Side-chain preferences of a minibinder against an RNA 2',3'-cyclic phosphodiesterase

The starting design was a three-helix minibinder of 66 residues that lay with its first helix and the following loop against an RNA 2',3'-cyclic phosphodiesterase from a Gammaproteobacteria bacterium. All structures and binding effects described here were computed, not measured.

Target sequence: MSSDNTTRLFFALWPDPATRKRLTALQHTFSGQPGRFNHPHDLHTTLVFLGPVEAERMECVIAAAERVSPHPFSLLLDRCETWKKPRILCCTPATTPPPLTQLVTELEKALSGCGFEPEKRRYTPHVTLARKVQAEAGGQLAQPFSWQVEGFVLAGSGGQGPGPRYRILKKWRADS

Starting binder sequence: QKTEEEKLREKLYRKFERAIQYFENGEPPPFETLEEFESFFESVRPFIDEEKYEKYYNMFLNYFED

Backbone model:
């Protein structure tokens, strides 16, 4: 047991309080179904998974993130769907904003200089609401809402039981 | 100063740990086919503790066999 000296990290979009409130309300509309809801303070959209990041590589990772200059954008969350294989319920946009795709591409390009390989699969933004679900829920939201994205974060796993699993290590704001 | 073998080992270890991260976060694993999954796991097996290897091999295999 020595995983604490090699913490798994990821870059993500982290919701502001108003967006988190809307996502939490959305979680409640599914509360009568089987599954385990993510803690409201763990709700996020992943940009890039890094796996373990040793202390000697952290400076490179932070420097890579500082070379990325995202612009603010609106992420319209307008549907929920169940992904059967991972057995998750998630909230998704029908259209991925080009600035979001650009942010992921730029992060991956910068991180390759630190030895992190890009993801081969197409980037599919989503907010996981619940895990271990049955494949039943989904559809267009009756009240879509926009997440005004003004930055991104580096987050790590905390490994807690019923409380939040993630901690934010560093934040970067978008230029406007 | 790291040899080429040590660099490869570290790269494979990070890729293995990243695959675990996907699974533990409730995401699809970063393999498109069963063949890709099995080839990767075979390549990392010498570098991973056997008990940890078997745990995650079986977890990912279940993902593909459903």
């Amino acid at each position: 047991m020595s995983s604490d000296n090699t913490t798994r990290l990821f870059f993500a979009l982290w919701p502001d309080p108003a967006t988190r409130k809307r996502l939490t309300a959305l979680q409640h509309t599914f509360s009568g179904q089987p599954g385990r809801f993510n803690h409201p303070h763990d709700l996020h959209t992943t940009l890039v998974f890094l796996g373990p990041v040793e202390a000697e590589r952290m400076e490179c990772v932070i420097a890579a993130a500082e070379r990325v200059s995202p612009h603010p954008f609106s992420l319209l969350l307008d549907r929920c769907e169940t992904w059967k294989k991972p057995r998750i319920l998630c909230c998704t946009p029908a259209t991925t904003p080009p600035p979001l795709t650009q942010l992921v591409t730029e992060l991956e390009k910068a991180l390759s200089g630190c030895g992190f390989e890009p993801e081969k699969r197409r980037y599919t933004p989503h907010v996981t609401l619940a895990r271990k679900v049955q494949a039943e829920a989904g559809g267009q939201l009756a009240q879509p809402f926009s997440w005004q994205v003004e930055g991104f974060v580096l987050a790590g796993s905390g490994g807690q039981g019923p409380g939040p699993r993630y901690r934010i290590l560093k934040k970067w704001r978008a230029d406007s | 100063q790291k040899t080429e073998e040590e660099k490869l080992r570290e790269k494979l270890y990070r890729k293995f740990e990243r695959a675990i991260q996907y699974f533990e976060n409730g995401e699809p694993p970063p393999f498109e086919t069963l063949e890709e999954f099995e080839s990767f796991f075979e390549s990392v097996r010498p570098f991973i503790d056997e008990e940890k290897y078997e745990k995650y091999y079986n977890m990912f295999l279940n993902y593909f066999e459903d």

Binder residues Arg18, Gln21, Tyr22, Asn25 and Glu27 surrounded Phe49, on a strand of the target. Nearby, the binder's Glu17 and Glu24 formed salt bridges with target Arg8, and its Lys11 formed another with target Glu117. This design served as the first lead.

The first candidate, Glu17Val/Arg18Met/Gly26Lys, was expected to reduce affinity sharply and could not be placed reliably on the target. Glu17 had paired with target Arg8, while Arg18 had rested on target Phe49, Leu50 and Gly51 and hydrogen-bonded to the Glu117 backbone. Valine and methionine cannot supply those polar interactions, although the loop mutation may also have contributed.

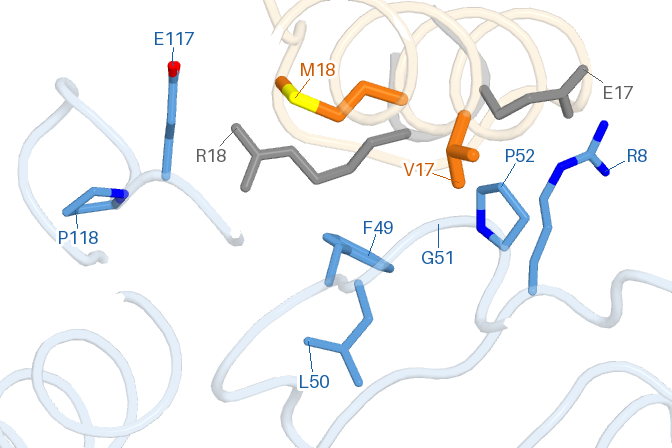
Arg18Met and Glu17Val overlaid on the lead's pose near target Arg8, Phe49 and Glu117, with old side chains gray, new ones orange and target residues blue. In every panel, a dashed line is a polar contact in that particular model; only those that persist from model to model count as bonds in the text.

Glu17Met/Ile20Val left predicted affinity essentially unchanged, and the starting design remained the lead. Met17 still touched target Pro52, but both mutated helix positions lost contact with target Arg8. The Glu17 salt bridge therefore appeared dispensable.

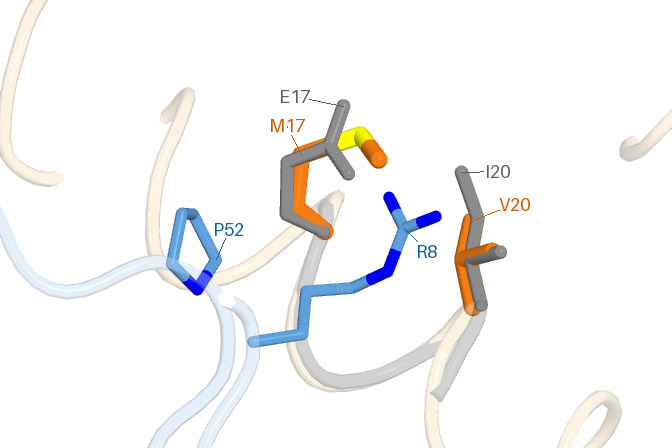
Glu17Met and Ile20Val beside target Arg8 and Pro52.

With Lys15Trp/Gly26Ile, predicted affinity decreased steeply, and no dependable binding pose emerged. Lys15 had only grazed target Glu117, and Gly26 target Pro86, Ile88 and Arg131, so lost contacts explained little. Glycine may allow a tight turn after the first helix that isoleucine cannot, but the tryptophan's effect was not separated.

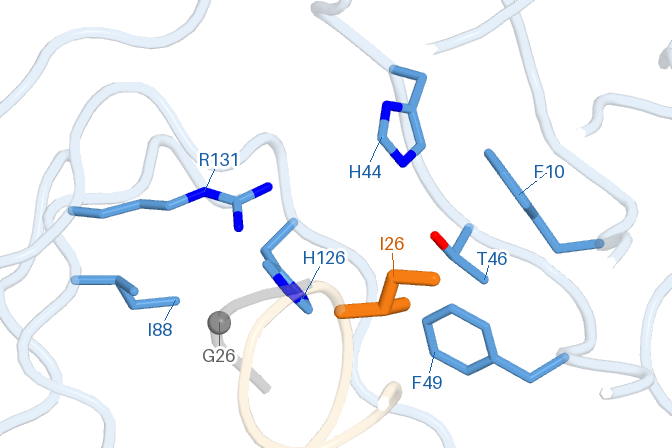
Gly26Ile overlaid on the lead's pose near target Phe49, Ile88 and Arg131.

Arg14Lys/Asp66Glu made no appreciable difference to predicted affinity and was not retained. Lys14, in the first helix, gained a salt bridge with target Glu54 and contact with Pro52, yet stayed near the like charge of Arg57. The binder's terminal Glu66 made no lasting contact.

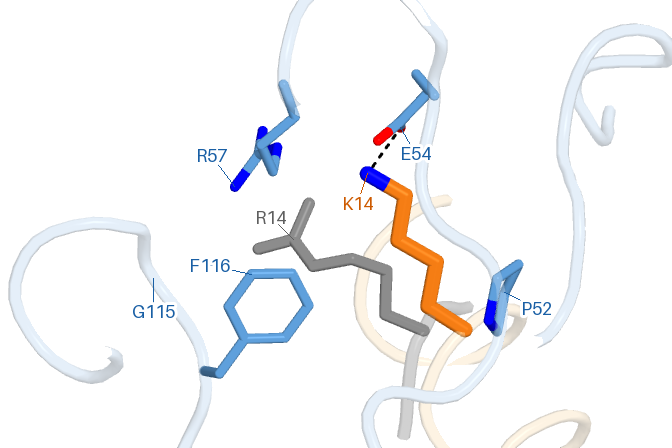
Arg14Lys among target Pro52, Glu54 and Arg57.

A large decrease in predicted affinity followed Lys11Arg/Tyr22Asp/Glu36Arg, whose position on the target was uncertain. Tyr22 had leaned on target Phe49 and hydrogen-bonded to Glu119, so aspartate would put a negative charge beside an aromatic ring and another acid. Glu36Arg, in the second helix, also reversed a charge that had paired with target Lys120. Either could account for the loss.

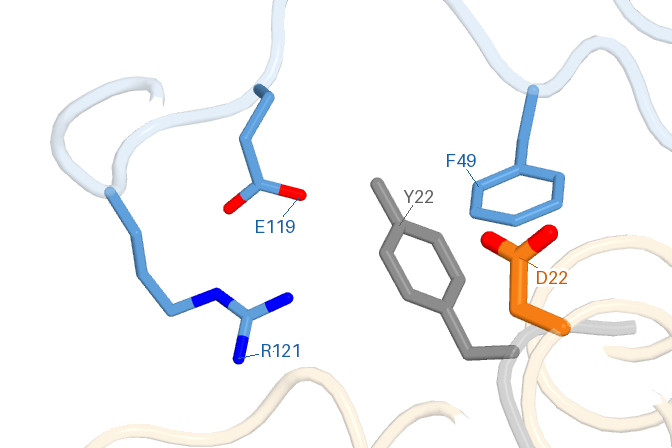
Tyr22Asp overlaid on the lead's pose near target Phe49, Glu119 and Arg121.

Arg14Lys/Arg18Thr was expected to reduce affinity, and its pose too was unreliable. Because Lys14 had been tolerated earlier, Thr18 was the likelier cause. Threonine is probably too short to lie along target Phe49 to Gly51 and reach the Glu117 backbone as arginine did.

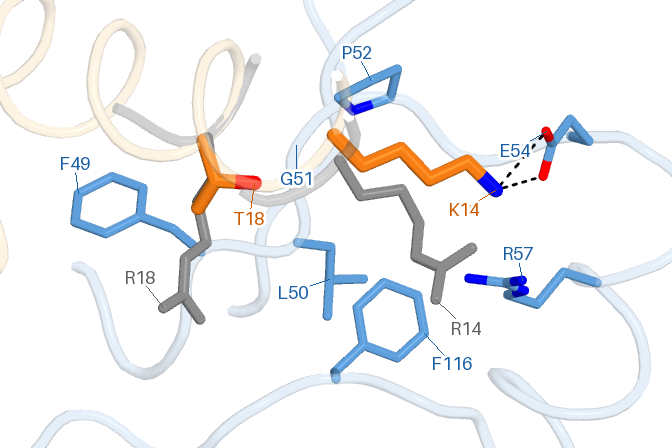
Arg18Thr and Arg14Lys near target Phe49, Leu50, Glu54 and Arg57.

Predicted affinity increased greatly with Lys11Arg/Pro29Leu, which became the current lead. Arg11 preserved the salt bridge with target Glu117, and Leu29, in the loop, preserved the backbone hydrogen bond to target Arg121. The new contacts arose elsewhere, notably from binder Arg14 to the target's Gly115 backbone and from binder Arg18 to its Glu119. The binder may have settled better against this acidic loop, but neither mutation could be credited alone.

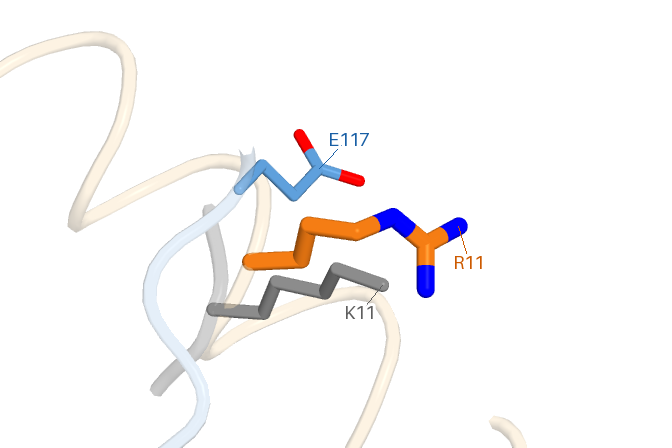
Lys11Arg beside target Glu117.

For Lys15Arg/Gln21Phe, predicted affinity decreased, so the current lead stood. Phe21 gave up glutamine's hydrogen bonds to the target backbone at Leu9 and Gly51 for broader packing that included Phe10 and Ser157. Arg15, previously a lysine without stable contact, approached the positive charge of target Lys120. Repulsion there was a possible cause.

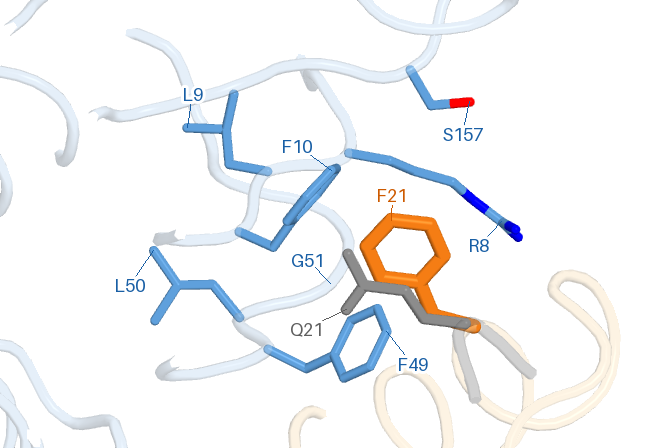
Gln21Phe among target Arg8, Leu9, Phe10, Phe49 and Gly51.

Glu10Asp/Glu27Arg/Pro28Asn was expected to reduce affinity severely and yielded no trustworthy pose. Glu10 had been peripheral, but in the binder's loop Glu27 had accepted a hydrogen bond from target His126, and Pro28 had rested on target Trp83 and Pro86. Reversing the charge and replacing the rigid nonpolar ring plausibly disturbed both contacts.

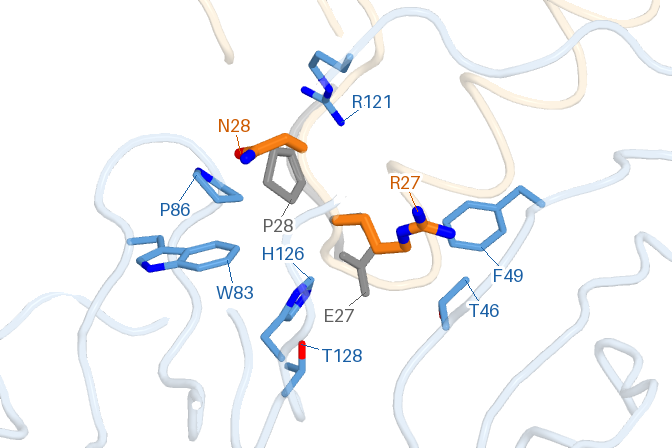
Pro28Asn and Glu27Arg overlaid on the lead's pose near target Trp83, Pro86 and His126.

Gln21Phe/Tyr22Ile was expected to enhance affinity and took over as the current lead. Phe21 again spread across target Arg8, Leu9, Phe10, Phe49, Gly51 and Ser157. Ile22 kept its hold on target Phe49 without tyrosine's hydrogen bond to Glu119, against which binder Arg18 now packed. Nonpolar side chains seemed to suit this aromatic patch, though the different outcomes with Phe21 could reflect harm from Arg15, help from Ile22, or both.

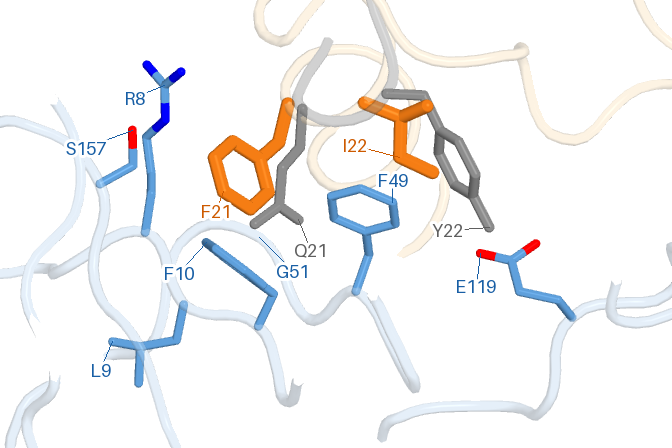
Gln21Phe and Tyr22Ile near target Phe10, Phe49 and Glu119.

Arg14Ser/Arg18Phe/Glu32Lys brought a steep decrease in predicted affinity, with no credible pose. Arg14 had engaged target Gly115 and Phe116, and Arg18 target Glu117 and Glu119, whereas Glu32 had been marginal. Serine lacks the reach and phenylalanine the charge for these roles. Every replacement of Arg18 had now accompanied a loss, though always with other mutations.

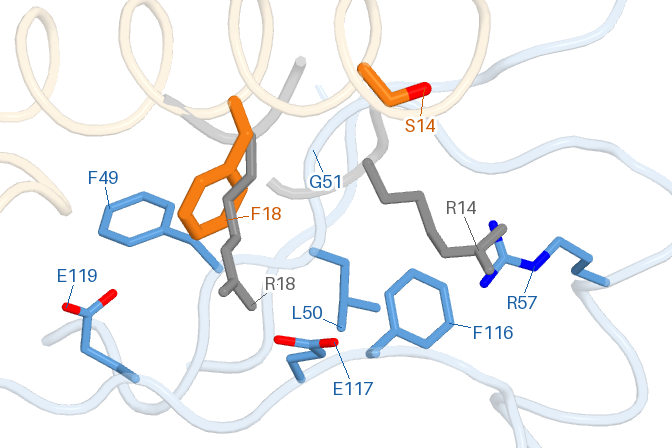
Arg18Phe and Arg14Ser overlaid on the lead's pose near target Phe49, Phe116, Glu117 and Glu119.

Predicted affinity decreased markedly with Glu27Asp/Tyr63Phe. Asp27 still bonded to target His126 but no longer reached Thr128, while Phe63, in the third helix, touched target Lys85 and Pro86 just as tyrosine had. The shorter acid was thus the more likely cause.

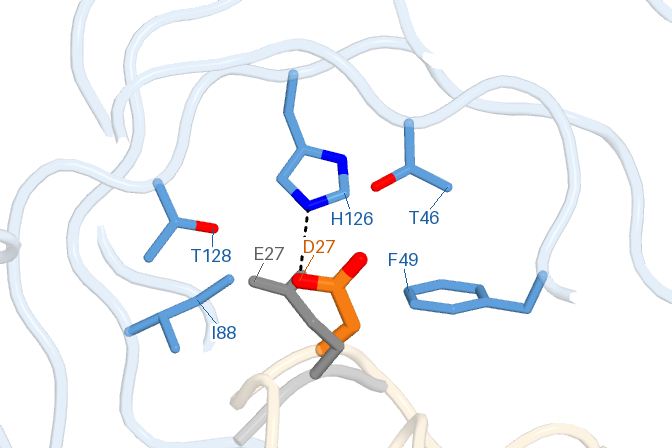
Glu27Asp near target Phe49, His126 and Thr128.

With Asn25Met/Phe37Met/Asp66Gln, predicted affinity increased, and all three mutations passed into the current lead. Met25, late in the first helix, exchanged a hydrogen bond to target Tyr166 for packing against Phe10, Phe49 and Tyr166. A flexible nonpolar chain suits such a cluster of rings. Met37 and Gln66 scarcely met the target, making Met25 the probable, though not isolated, source of the gain.

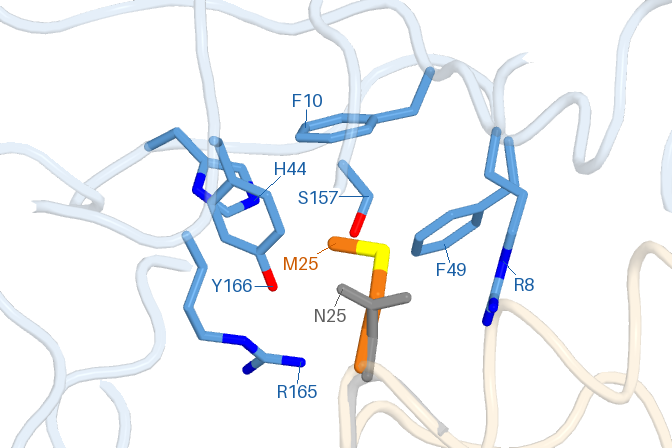
Asn25Met among target Phe10, Phe49 and Tyr166.

Ile22Val/Leu29Trp was expected to reduce affinity substantially and was set aside. Val22 still touched target Phe49, and Trp29 kept the backbone bond to target Arg121. Binder Glu24 and Phe64 lost contacts with target Arg165 and Lys85, respectively, suggesting a shifted fit, but the contacts did not explain so large a decrease.

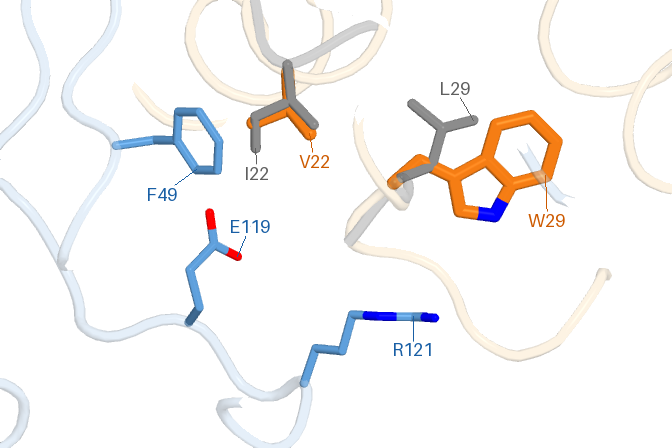
Ile22Val and Leu29Trp near target Phe49, Glu119 and Arg121.

Predicted affinity held steady with Glu38Leu/Arg45Lys, and the current lead was kept. Both positions lay in the binder's second helix, without sustained target contact before or after mutation.

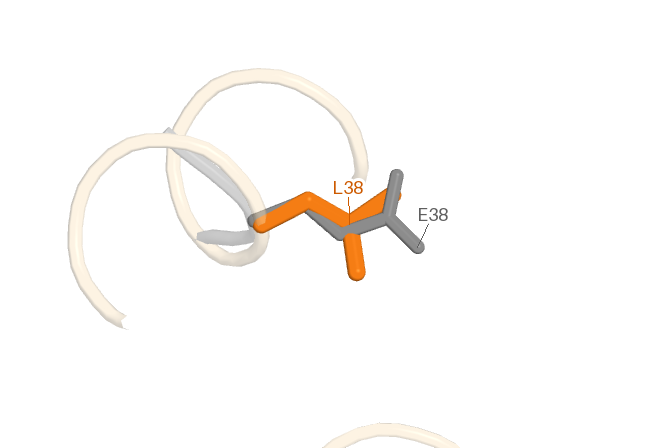
Glu38Leu, with no target residue close enough to be drawn.

Glu27Leu/Leu29Ala produced a large decrease in predicted affinity. Leu27 still lay against target Phe49 but could not hydrogen-bond to His126 or Thr128, consistent with a need for glutamate there. Ala29 kept the backbone bond to target Arg121, although its smaller side chain may have supported the loop less well.

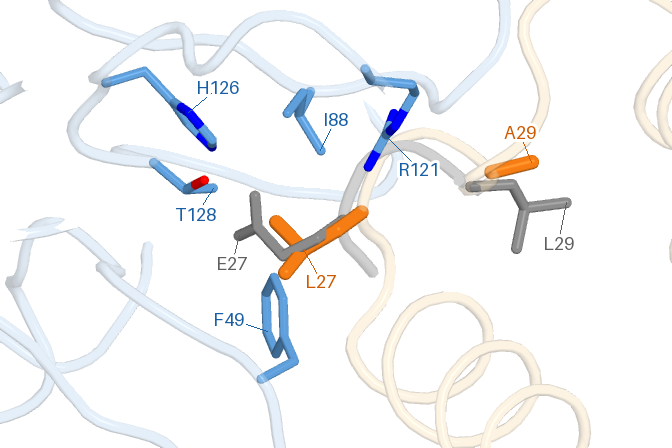
Glu27Leu and Leu29Ala near target Phe49, Arg121, His126 and Thr128.

The best design overall carried Lys11Arg/Gln21Phe/Tyr22Ile/Asn25Met/Pro29Leu/Phe37Met/Asp66Gln. Its interface was modelled with confidence, and its predicted affinity was far above that of the starting design.

Final binder sequence: QKTEEEKLRERLYRKFERAIFIFEMGEPLPFETLEEMESFFESVRPFIDEEKYEKYYNMFLNYFEQ

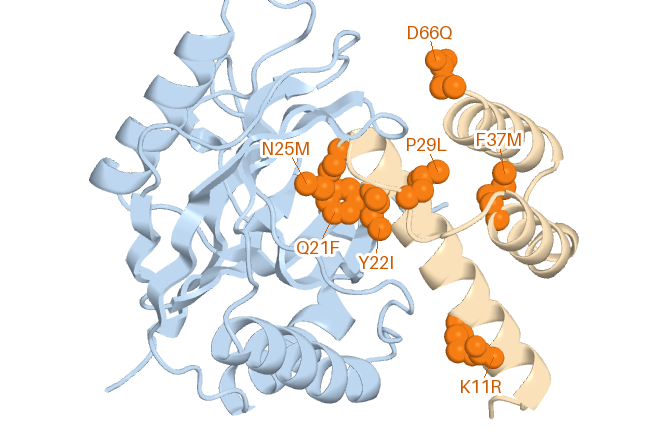
The final complex, with the target pale blue, the binder pale orange and side chains that differ from the start as orange spheres.

The predictions favored a nonpolar center with charged flanks. Binder Phe21, Ile22 and Met25 covered the target's aromatic patch of Phe10, Phe49 and Tyr166. On one side, long basic side chains at binder positions 11, 14 and especially 18 engaged the target loop from Gly115 to Glu119. On the other, binder Glu27 had the length and polarity to reach both His126 and Thr128 of the target, with Pro28 resting on target Trp83 and Pro86. The favored loop also kept Gly26 and had leucine at position 29. Since mutations were always combined, the cautions remain inferences: the predictions argued against replacing Arg18, adding bulk at position 26, shortening, neutralizing or reversing Glu27, placing an acid at position 22, and using either a very large or a very small side chain at position 29.